The starting design was a nanobody (VHH) of 122 residues, modelled against a DUF1659 domain-containing protein from Mesobacillus maritimus. Structures and outcomes alike were computed, with the effect of each substitution inferred from a prediction of the complex and never measured.

Target sequence: MAQQHIKNTRLTLVYETGLNEKGEPIFKGKSYSTIKMSATADQLHQAAVALSGLCVNPLSSIERTDNYDVM

Starting design: QVQLVESGGGLVQAGASLRLSCAASGSGASIPNNAMGWYRQAPGKQRELVAAIVDDVGILNYADSVKGRFTISRDRAKNMVYLQMNSLKPEDTAVYYCNFVLYVGGRLTNSWGQGTQVTVSS

A model of the two together, with the target as the first chain:
Amino acid sequence: MAQQHIKNTRLTLVYETGLNEKGEPIFKGKSYSTIKMSATADQLHQAAVALSGLCVNPLSSIERTDNYDVM
Amino acid sequence: QVQLVESGGGLVQAGASLRLSCAASGSGASIPNNAMGWYRQAPGKQRELVAAIVDDVGILNYADSVKGRFTISRDRAKNMVYLQMNSLKPEDTAVYYCNFVLYVGGRLTNSWGQGTQVTVSS
Repeated sequence: MAQQHIKNTRLTLVYETGLNEKGEPIFKGKSYSTIKMSATADQLHQAAVALSGLCVNPLSSIERTDNYDVM
Repeated sequence: QVQLVESGGGLVQAGASLRLSCAASGSGASIPNNAMGWYRQAPGKQRELVAAIVDDVGILNYADSVKGRFTISRDRAKNMVYLQMNSLKPEDTAVYYCNFVLYVGGRLTNSWGQGTQVTVSS
């Protein structure tokens, strides 16, 4: 039976940085590629809140991406 | 409560290295899922984040102006956080502050050190 093995976890913080010509929000992401696979949603939220306090732009979303090797 | 003491600042020539240390103490210092970081403030400028570490989740964050030159690290056994500053420039001149962040019960609380002066001469 094949198994999957986590390869890496990425956290992306998405900020609203302004408006386009139509008045729609422009978003920009900052990603962190060394995220531990054991990190919980609460830990990631705490980290994102701590880091977002220095950005003048409001935090819009926090995204977790897990990549796997299927073997 | 968490108390923070910075050390390792000083006057150096451009291109030199310094290592800043921050000792965390107090009853809250061992609470898991905390974050530590370094901020700096030059005269007449706003305080800016230099580097942060949330080792419980694996986050290392650096300001663009210091990437490749500064390295943040943490020694959990000693409750220490370090900032290795290489290839220093005059624009790195600032008071450097250690920061400890604890997020509990929906409340974000920060503890700050008194700061350590770093002066880089050309």

Numbering runs sequentially along each chain, with no antibody scheme. The binder's CDR2 lay across a target strand (Lys30, Tyr32) and loop (Thr34 to Ala39), and reached the helix running from Gln43 to Gly53. CDR1 and CDR3 also met that helix, while the binder's framework Tyr39 rested on the target's Leu54 just beyond it. This design was the first reference, the running best against which a mutant was compared.

## Mutant 1: CDR2 and CDR3

The binder was altered by A52I, V57F, Y103H and L108V. Its predicted grip was thereby loosened, and no reliable pose emerged. Val57 had paired its backbone with the target's Lys36 and nestled among Ala39, Gln43, Leu44 and Ala47. A phenyl ring may have been too bulky there, but the other three substitutions could also have been responsible.

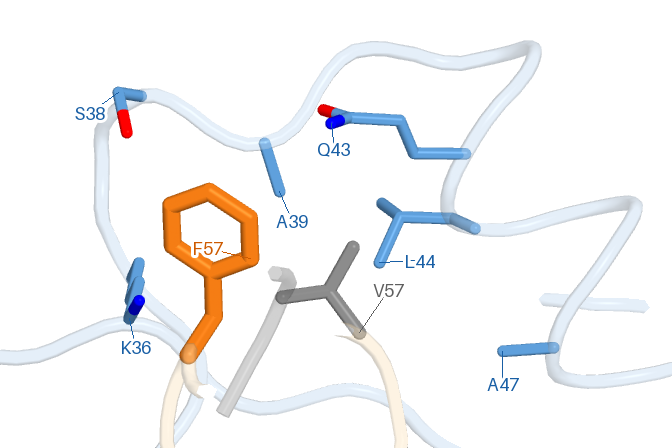
V57F laid onto the earlier pose near the target's Lys36, Gln43, Leu44 and Ala47, with the old side chain gray, the new one orange and target residues blue. In every panel, a dashed line is a polar contact in that particular model; some don't hold up in repeat predictions, and the text doesn't count them.

## Mutant 2: positions 57, 58, 61 and 108

After V57T, G58K, N61I and L108Y, the predicted affinity was lower, and the binder could not be placed with confidence. Isoleucine could not supply Asn61's hydrogen bond to the target's Lys30, and Lys58 would have brought positive charge near the target's Lys36. Either was a plausible liability, though neither was tested alone.

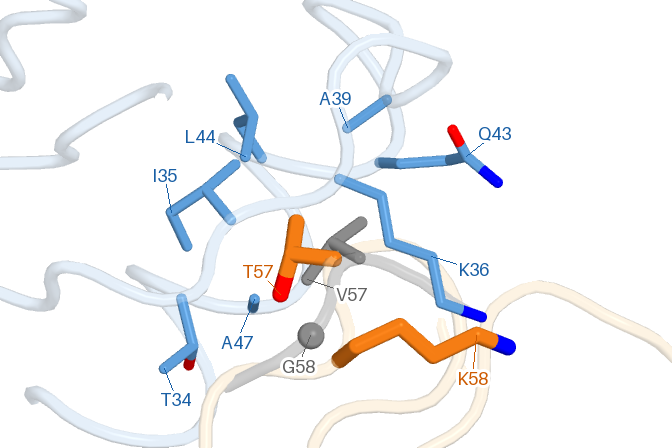
V57T and G58K laid onto the earlier pose, with the target's Thr34, Ile35, Lys36 and Leu44.

## Mutant 3: position 103

According to the structural model, Y103I decreased binding and left the pose uncertain. Tyr103 in CDR3 had lain against His45 and Gln46 of the target helix. As this was the only substitution, it suggested that a broad aromatic ring suited that polar surface better than a short, branched hydrocarbon.

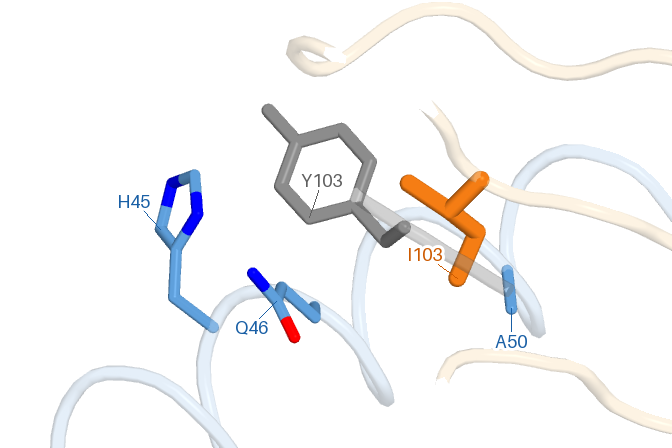
Y103I beside the target's His45, Gln46 and Ala50.

## Mutant 4: all three CDRs

The binder received N33T, G58Q, I59L and L108W. Its modelled hold weakened, again without a dependable pose. All four original residues had touched the target: Asn33 at Gln43, Gly58 at Thr34, Leu108 at Val49, and Ile59 among Tyr32, Ile35 and Leu51. With no new contacts to inspect, the cause could not be assigned.

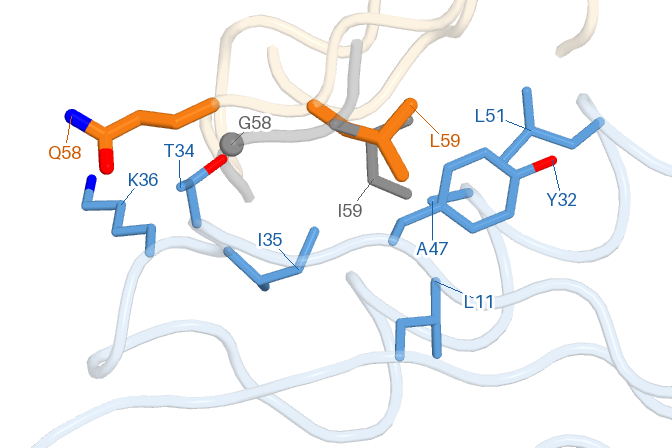
I59L and G58Q with the target's Tyr32, Thr34, Ile35 and Leu51.

## Mutant 5: positions 58 and 60

After G58D and L60F, the predicted affinity was about the same. Gly58's backbone hydrogen bond to the target's Thr34 gave way to Asp58 lying against Ile35 and Lys36, without a salt bridge. Phe60 only grazed the target's Tyr32, as leucine had. These looked like even trades, and the starting design remained the reference.

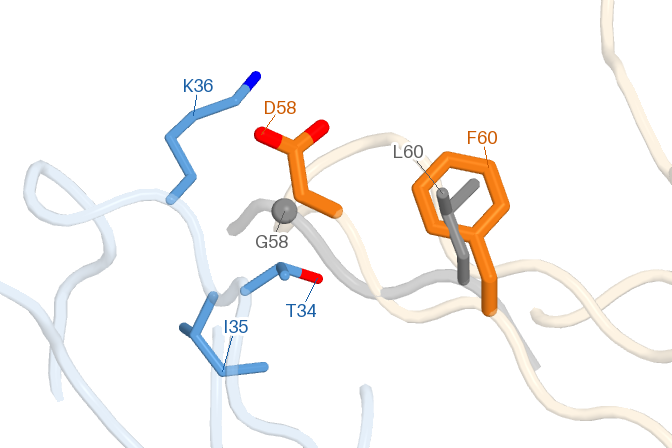
G58D and L60F near the target's Thr34, Ile35 and Lys36.

## Mutant 6: position 61

According to the structural model, N61D increased binding. Asn61 in CDR2 had hydrogen-bonded to the target's Lys30 and leaned on Tyr32. Aspartate, nearly identical in shape but negatively charged, formed a salt bridge with Lys30 and added a hydrogen bond to Tyr32. It may also have eased repulsion between that lysine and the binder's nearby Lys67. Although CDR3 lost contacts with the target's His45 and Val49, this mutant became the reference.

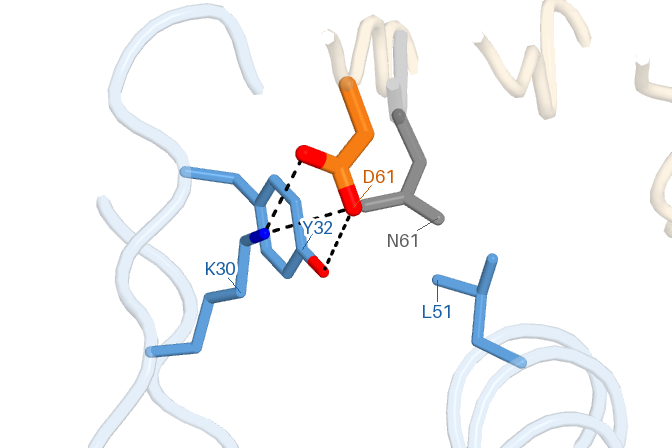
N61D with the target's Lys30, Tyr32 and Leu51.

## Mutant 7: positions 31, 58, 101 and 110

The binder was altered by I31E, G58Q, V101A and N110S, and its predicted grip tightened. Gln58 hydrogen-bonded to the backbone of the target's Thr34 and lay along Lys36. Where Val101 had touched the target's Ala50 and Leu54, the smaller Ala101 touched Gly53 and Leu54. Glu31 made no lasting contact, and Ser110 just brushed Gly53.

The binder's Ala35 also gained contacts with the target's Leu51 and Leu54, so a smaller residue at 101 may have let the helix settle closer. No single substitution could be credited, and all four entered the reference.

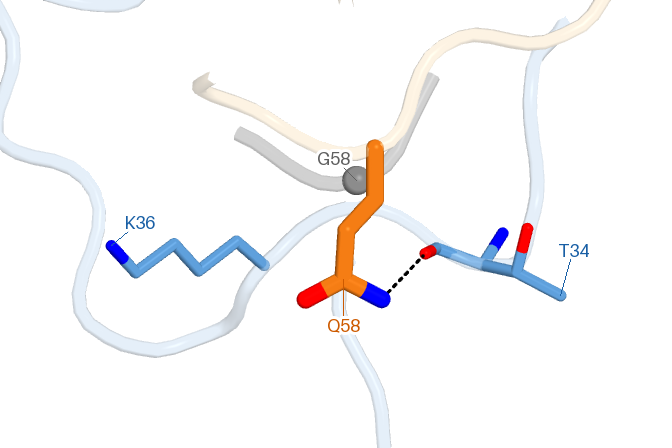
G58Q beside the target's Thr34 and Lys36.

## Mutant 8: position 106

After G106Y, the computed affinity was essentially unchanged. Neither glycine nor tyrosine at this CDR3 position kept any contact with the target, so the added ring apparently had nothing to bind. The reference was retained.

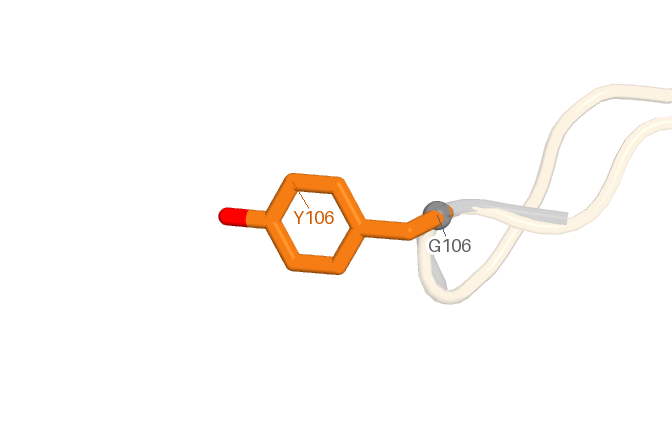
G106Y, with no target residue close enough to be drawn.

## Mutant 9: positions 54 and 102

According to the structural model, V54I with L102I decreased binding. The binder's Ile54 met the target's Ala47 and Leu51 just as valine had, and position 102 still only skimmed Ala50. In CDR1, however, Asn33 lost the target's Ala47 and Ala35 lost Leu51. The extra carbon at 54 may have propped CDR1 away from the helix, though L102I could not be excluded.

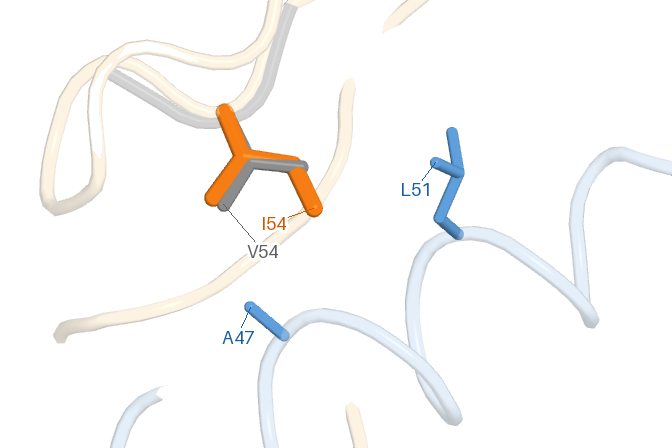
V54I against the target's Ala47 and Leu51.

## Mutant 10: positions 30, 61, 101 and 109

The binder took on S30G, D61N, A101V and T109S, and its predicted grip loosened sharply. Binder positions 30 and 109 stayed clear of the target. Asn61 kept the hydrogen bond to the target's Tyr32 but gave up the Lys30 salt bridge, reversing the gain of mutant 6. Val101 regained the target's Ala50, while Ala35 lost Leu51 and Leu108 lost Gly53. Both reversions probably contributed.

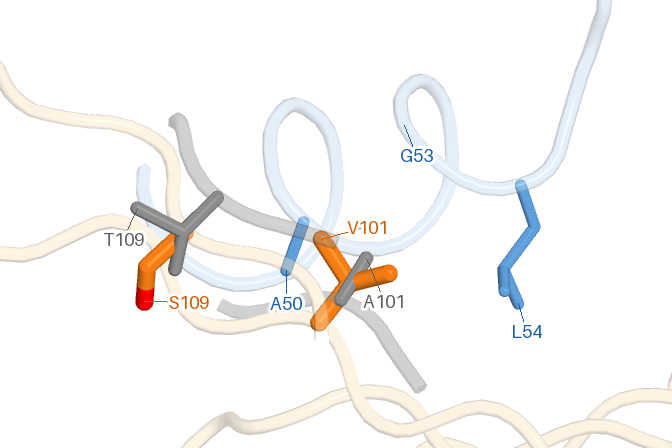
A101V and T109S with the target's Ala50, Gly53 and Leu54.

## Mutant 11: position 104

After V104Q, the predicted affinity was much as before. Valine and glutamine alike made only glancing contact with the target's Gln46, and the new amide found no hydrogen bond across the interface. This CDR3 position appeared peripheral, and the substitution was not kept.

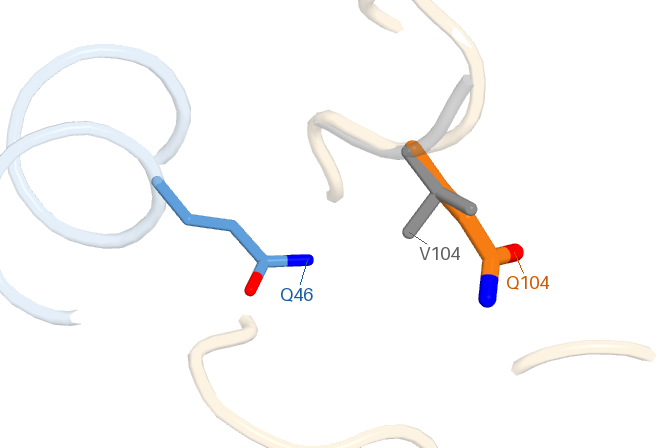
V104Q near the target's Gln46.

## Mutant 12: position 35

According to the structural model, A35L left binding about the same. The binder's Ala35, in CDR1, had touched the target's Ala50, Leu51 and Leu54, whereas leucine touched only the first two. Elsewhere, Val57 and Gln58 gained contacts with the target loop, while the binder's Tyr39 lost a hydrogen bond to the Leu54 backbone. The added bulk seemed to redistribute contacts without net benefit, and mutant 7 stayed the reference.

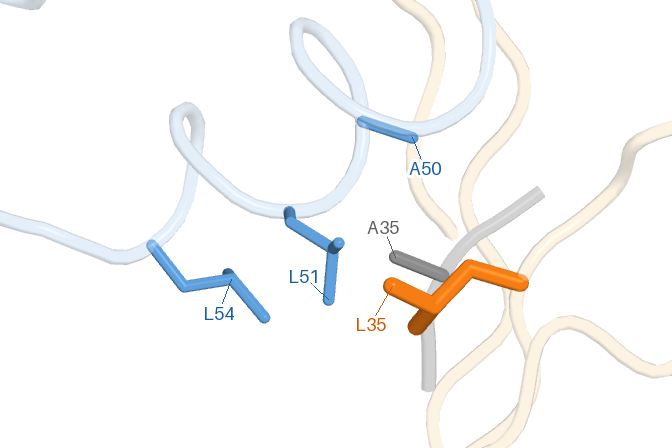
A35L facing the target's Ala50, Leu51 and Leu54.

## Mutant 13: positions 33 and 102

The binder was altered by N33I and L102S. Its modelled grip was thereby weakened. Asn33 in CDR1 had touched the target's Gln46 and Ala47 and hydrogen-bonded to Gln46. Isoleucine extended the packing to Gln43 but could not make that bond. Since Ser102, like leucine, hardly met the target's Ala50, the missing hydrogen bond was the more visible explanation, though not an isolated one.

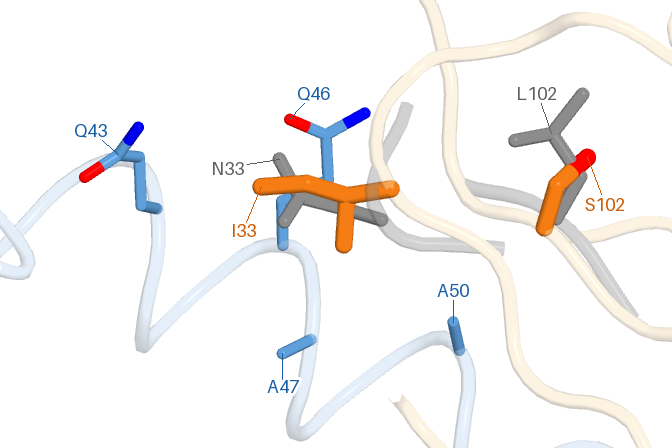
N33I and L102S with the target's Gln43, Gln46, Ala47 and Ala50.

## Mutant 14: CDR1 and CDR3

After P32I, A35S, M36I and N99R, the predicted affinity was much lower. Ser35 kept the target's Ala50 but lost Leu51 and Leu54, as might be expected of a hydroxyl facing a nonpolar patch. Arg99 added a hydrogen bond to the target's Gly53 backbone, yet Tyr103 lost one to Gln46. The binder's Pro32 and Met36 had scarcely touched the target, but replacing them may have reshaped CDR1. The substitutions' separate shares were unclear.

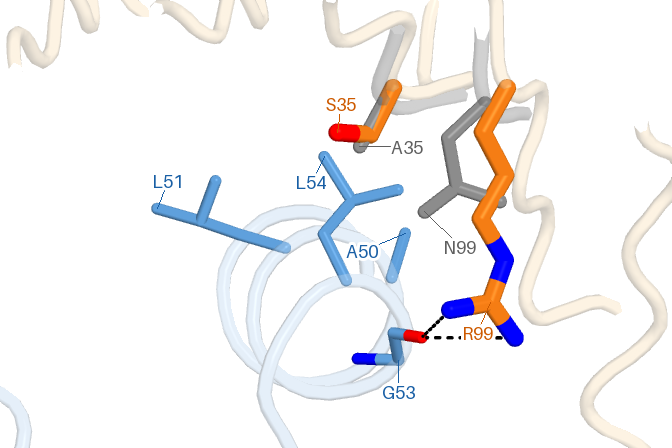
A35S and N99R with the target's Ala50, Leu51, Gly53 and Leu54.

## Mutant 15: position 56

According to the structural model, D56Y decreased binding. Asp56 in CDR2 had only grazed the target's Lys36, and tyrosine lay against Gln43 instead. Meanwhile the binder's Ala35 lost the target's Leu51, and Tyr103 lost its backbone hydrogen bond to Gln46. The ring may have nudged the binder out of position, and removing a negative charge near Lys36 may have added to the cost.

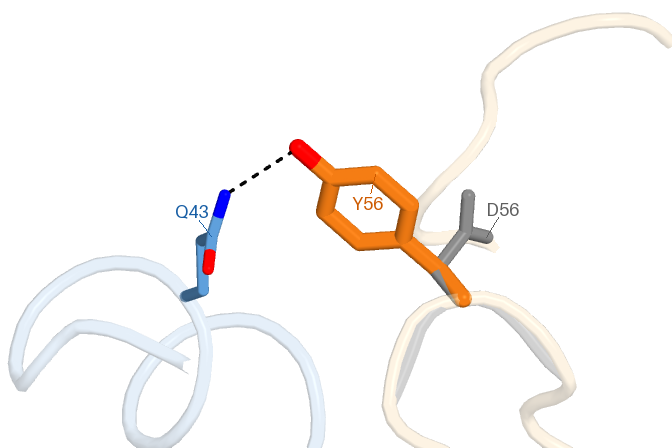
D56Y beside the target's Gln43.

## Mutant 16: positions 33 and 101

The binder was changed by N33I and A101V, and its predicted hold slackened. Ile33 again traded the hydrogen bond to the target's Gln46 for extra packing. Val101 again reached the target's Ala50 while Leu108 lost Gly53. Each substitution had now appeared in two mutants with weaker predicted binding, which pointed toward asparagine at 33 and alanine at 101 without separating their effects.

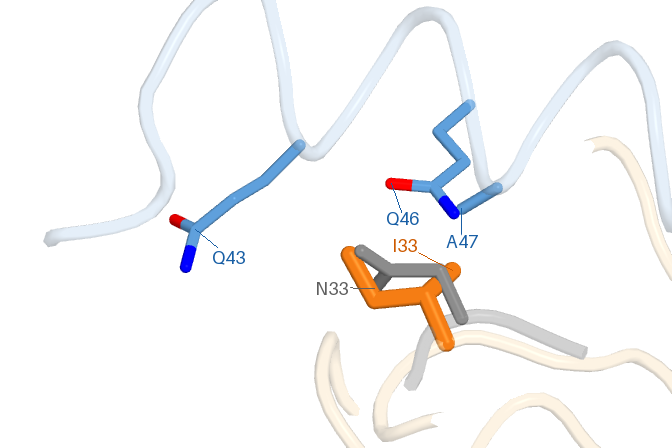
N33I with the target's Gln43, Gln46 and Ala47.

## Mutant 17: positions 102 and 108

After L102F and L108Y, the predicted affinity was higher. Leu108 in CDR3 had touched the target's Val49 and Gly53, and tyrosine spread over Ala50 and Leu54 as well. Small residues such as alanine and glycine leave a flat patch on a helix where a ring can lie. Phe102 still made little contact with Ala50, so Tyr108 was the likelier contributor, although it was not tested alone and had also been present in mutant 2. Both substitutions were carried into the reference.

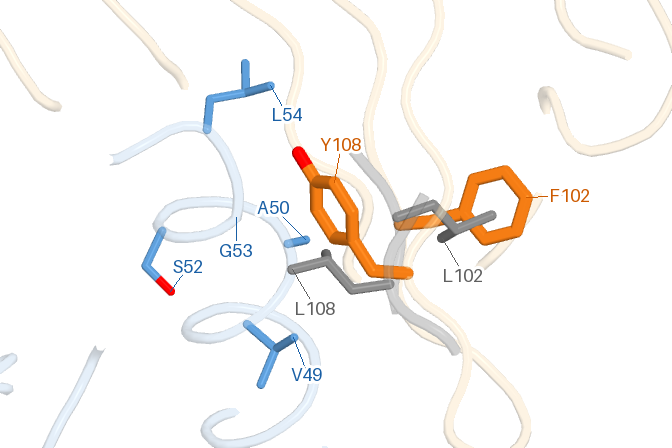
L108Y and L102F with the target's Val49, Ala50, Gly53 and Leu54.

## Mutant 18: position 108

According to the structural model, Y108W greatly decreased binding. Tryptophan kept the target's Val49 and Gly53 but lost Ala50 and Leu54. The binder's framework Trp112 also came off Leu54, and Val57 came off Gln43. This single substitution suggested that the site was selective for shape, with the larger indole unable to sit as tyrosine had.

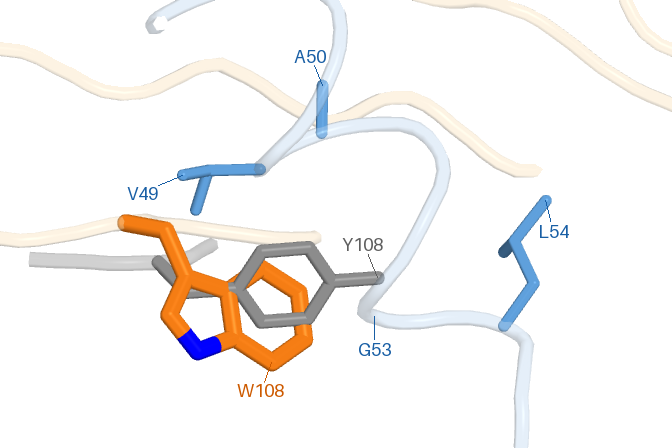
Y108W against the target's Val49, Ala50, Gly53 and Leu54.

## Mutant 19: CDR2

The binder was altered by V57L, I59W, L60I and D61W. Its predicted grip was thereby loosened drastically, and no trustworthy pose remained. Trp61 could not replace the salt bridge to the target's Lys30, while larger side chains at 57 and 59 probably crowded the sites beside the target's Leu44 and Tyr32. Leu60 had been marginal. The individual effects could not be resolved.

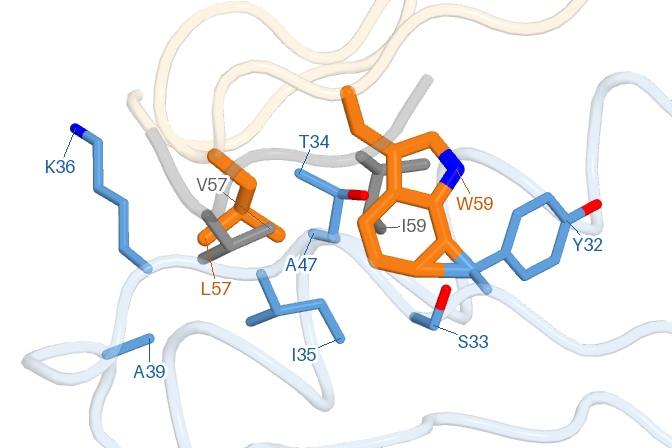
V57L and I59W with the target's Tyr32, Ile35, Lys36 and Ala47.

## The resulting design

Mutant 17 was the best design overall, carrying I31E, G58Q, N61D, V101A, L102F, L108Y and N110S. Its predicted binding was far better than that of the starting design, although the modelled interface was only moderately confident.

Final sequence: QVQLVESGGGLVQAGASLRLSCAASGSGASEPNNAMGWYRQAPGKQRELVAAIVDDVQILDYADSVKGRFTISRDRAKNMVYLQMNSLKPEDTAVYYCNFAFYVGGRYTSSWGQGTQVTVSS

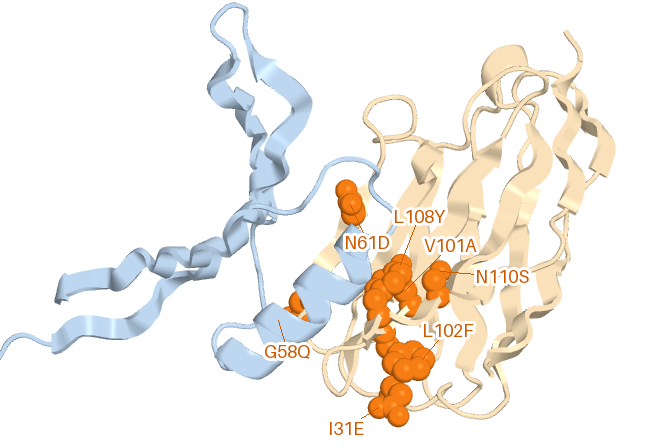
The whole final complex, with the target pale blue, the binder pale orange and side chains that differ from the start as orange spheres.

On the target's strand and loop, the predictions favored aspartate at binder position 61, pairing with Lys30 and hydrogen-bonding to Tyr32. They also favored keeping the medium-sized nonpolar Val57 and Ile59, with Val57 backbone-paired to the target's Lys36, though neither was varied alone. Gln58 ended up hydrogen-bonded to that lysine's backbone.

Along the target helix, the predictions favored tyrosine at 103 against His45 and Val49, and tyrosine at 108 across Val49, Ala50, Gly53 and Leu54. Less certainly, they preferred a hydrogen-bonding Asn33 opposite Gln46, a nonpolar residue at 35, and compact Val54 and Ala101. The binder's framework Tyr39 and Trp112 completed the cover over the target's Leu54.

The clearest things to avoid, on these predictions, were isoleucine at 103, tryptophan at 108, tyrosine at 56 and loss of the negative charge at 61. Added bulk at the peripheral positions 104 and 106 brought no predicted benefit.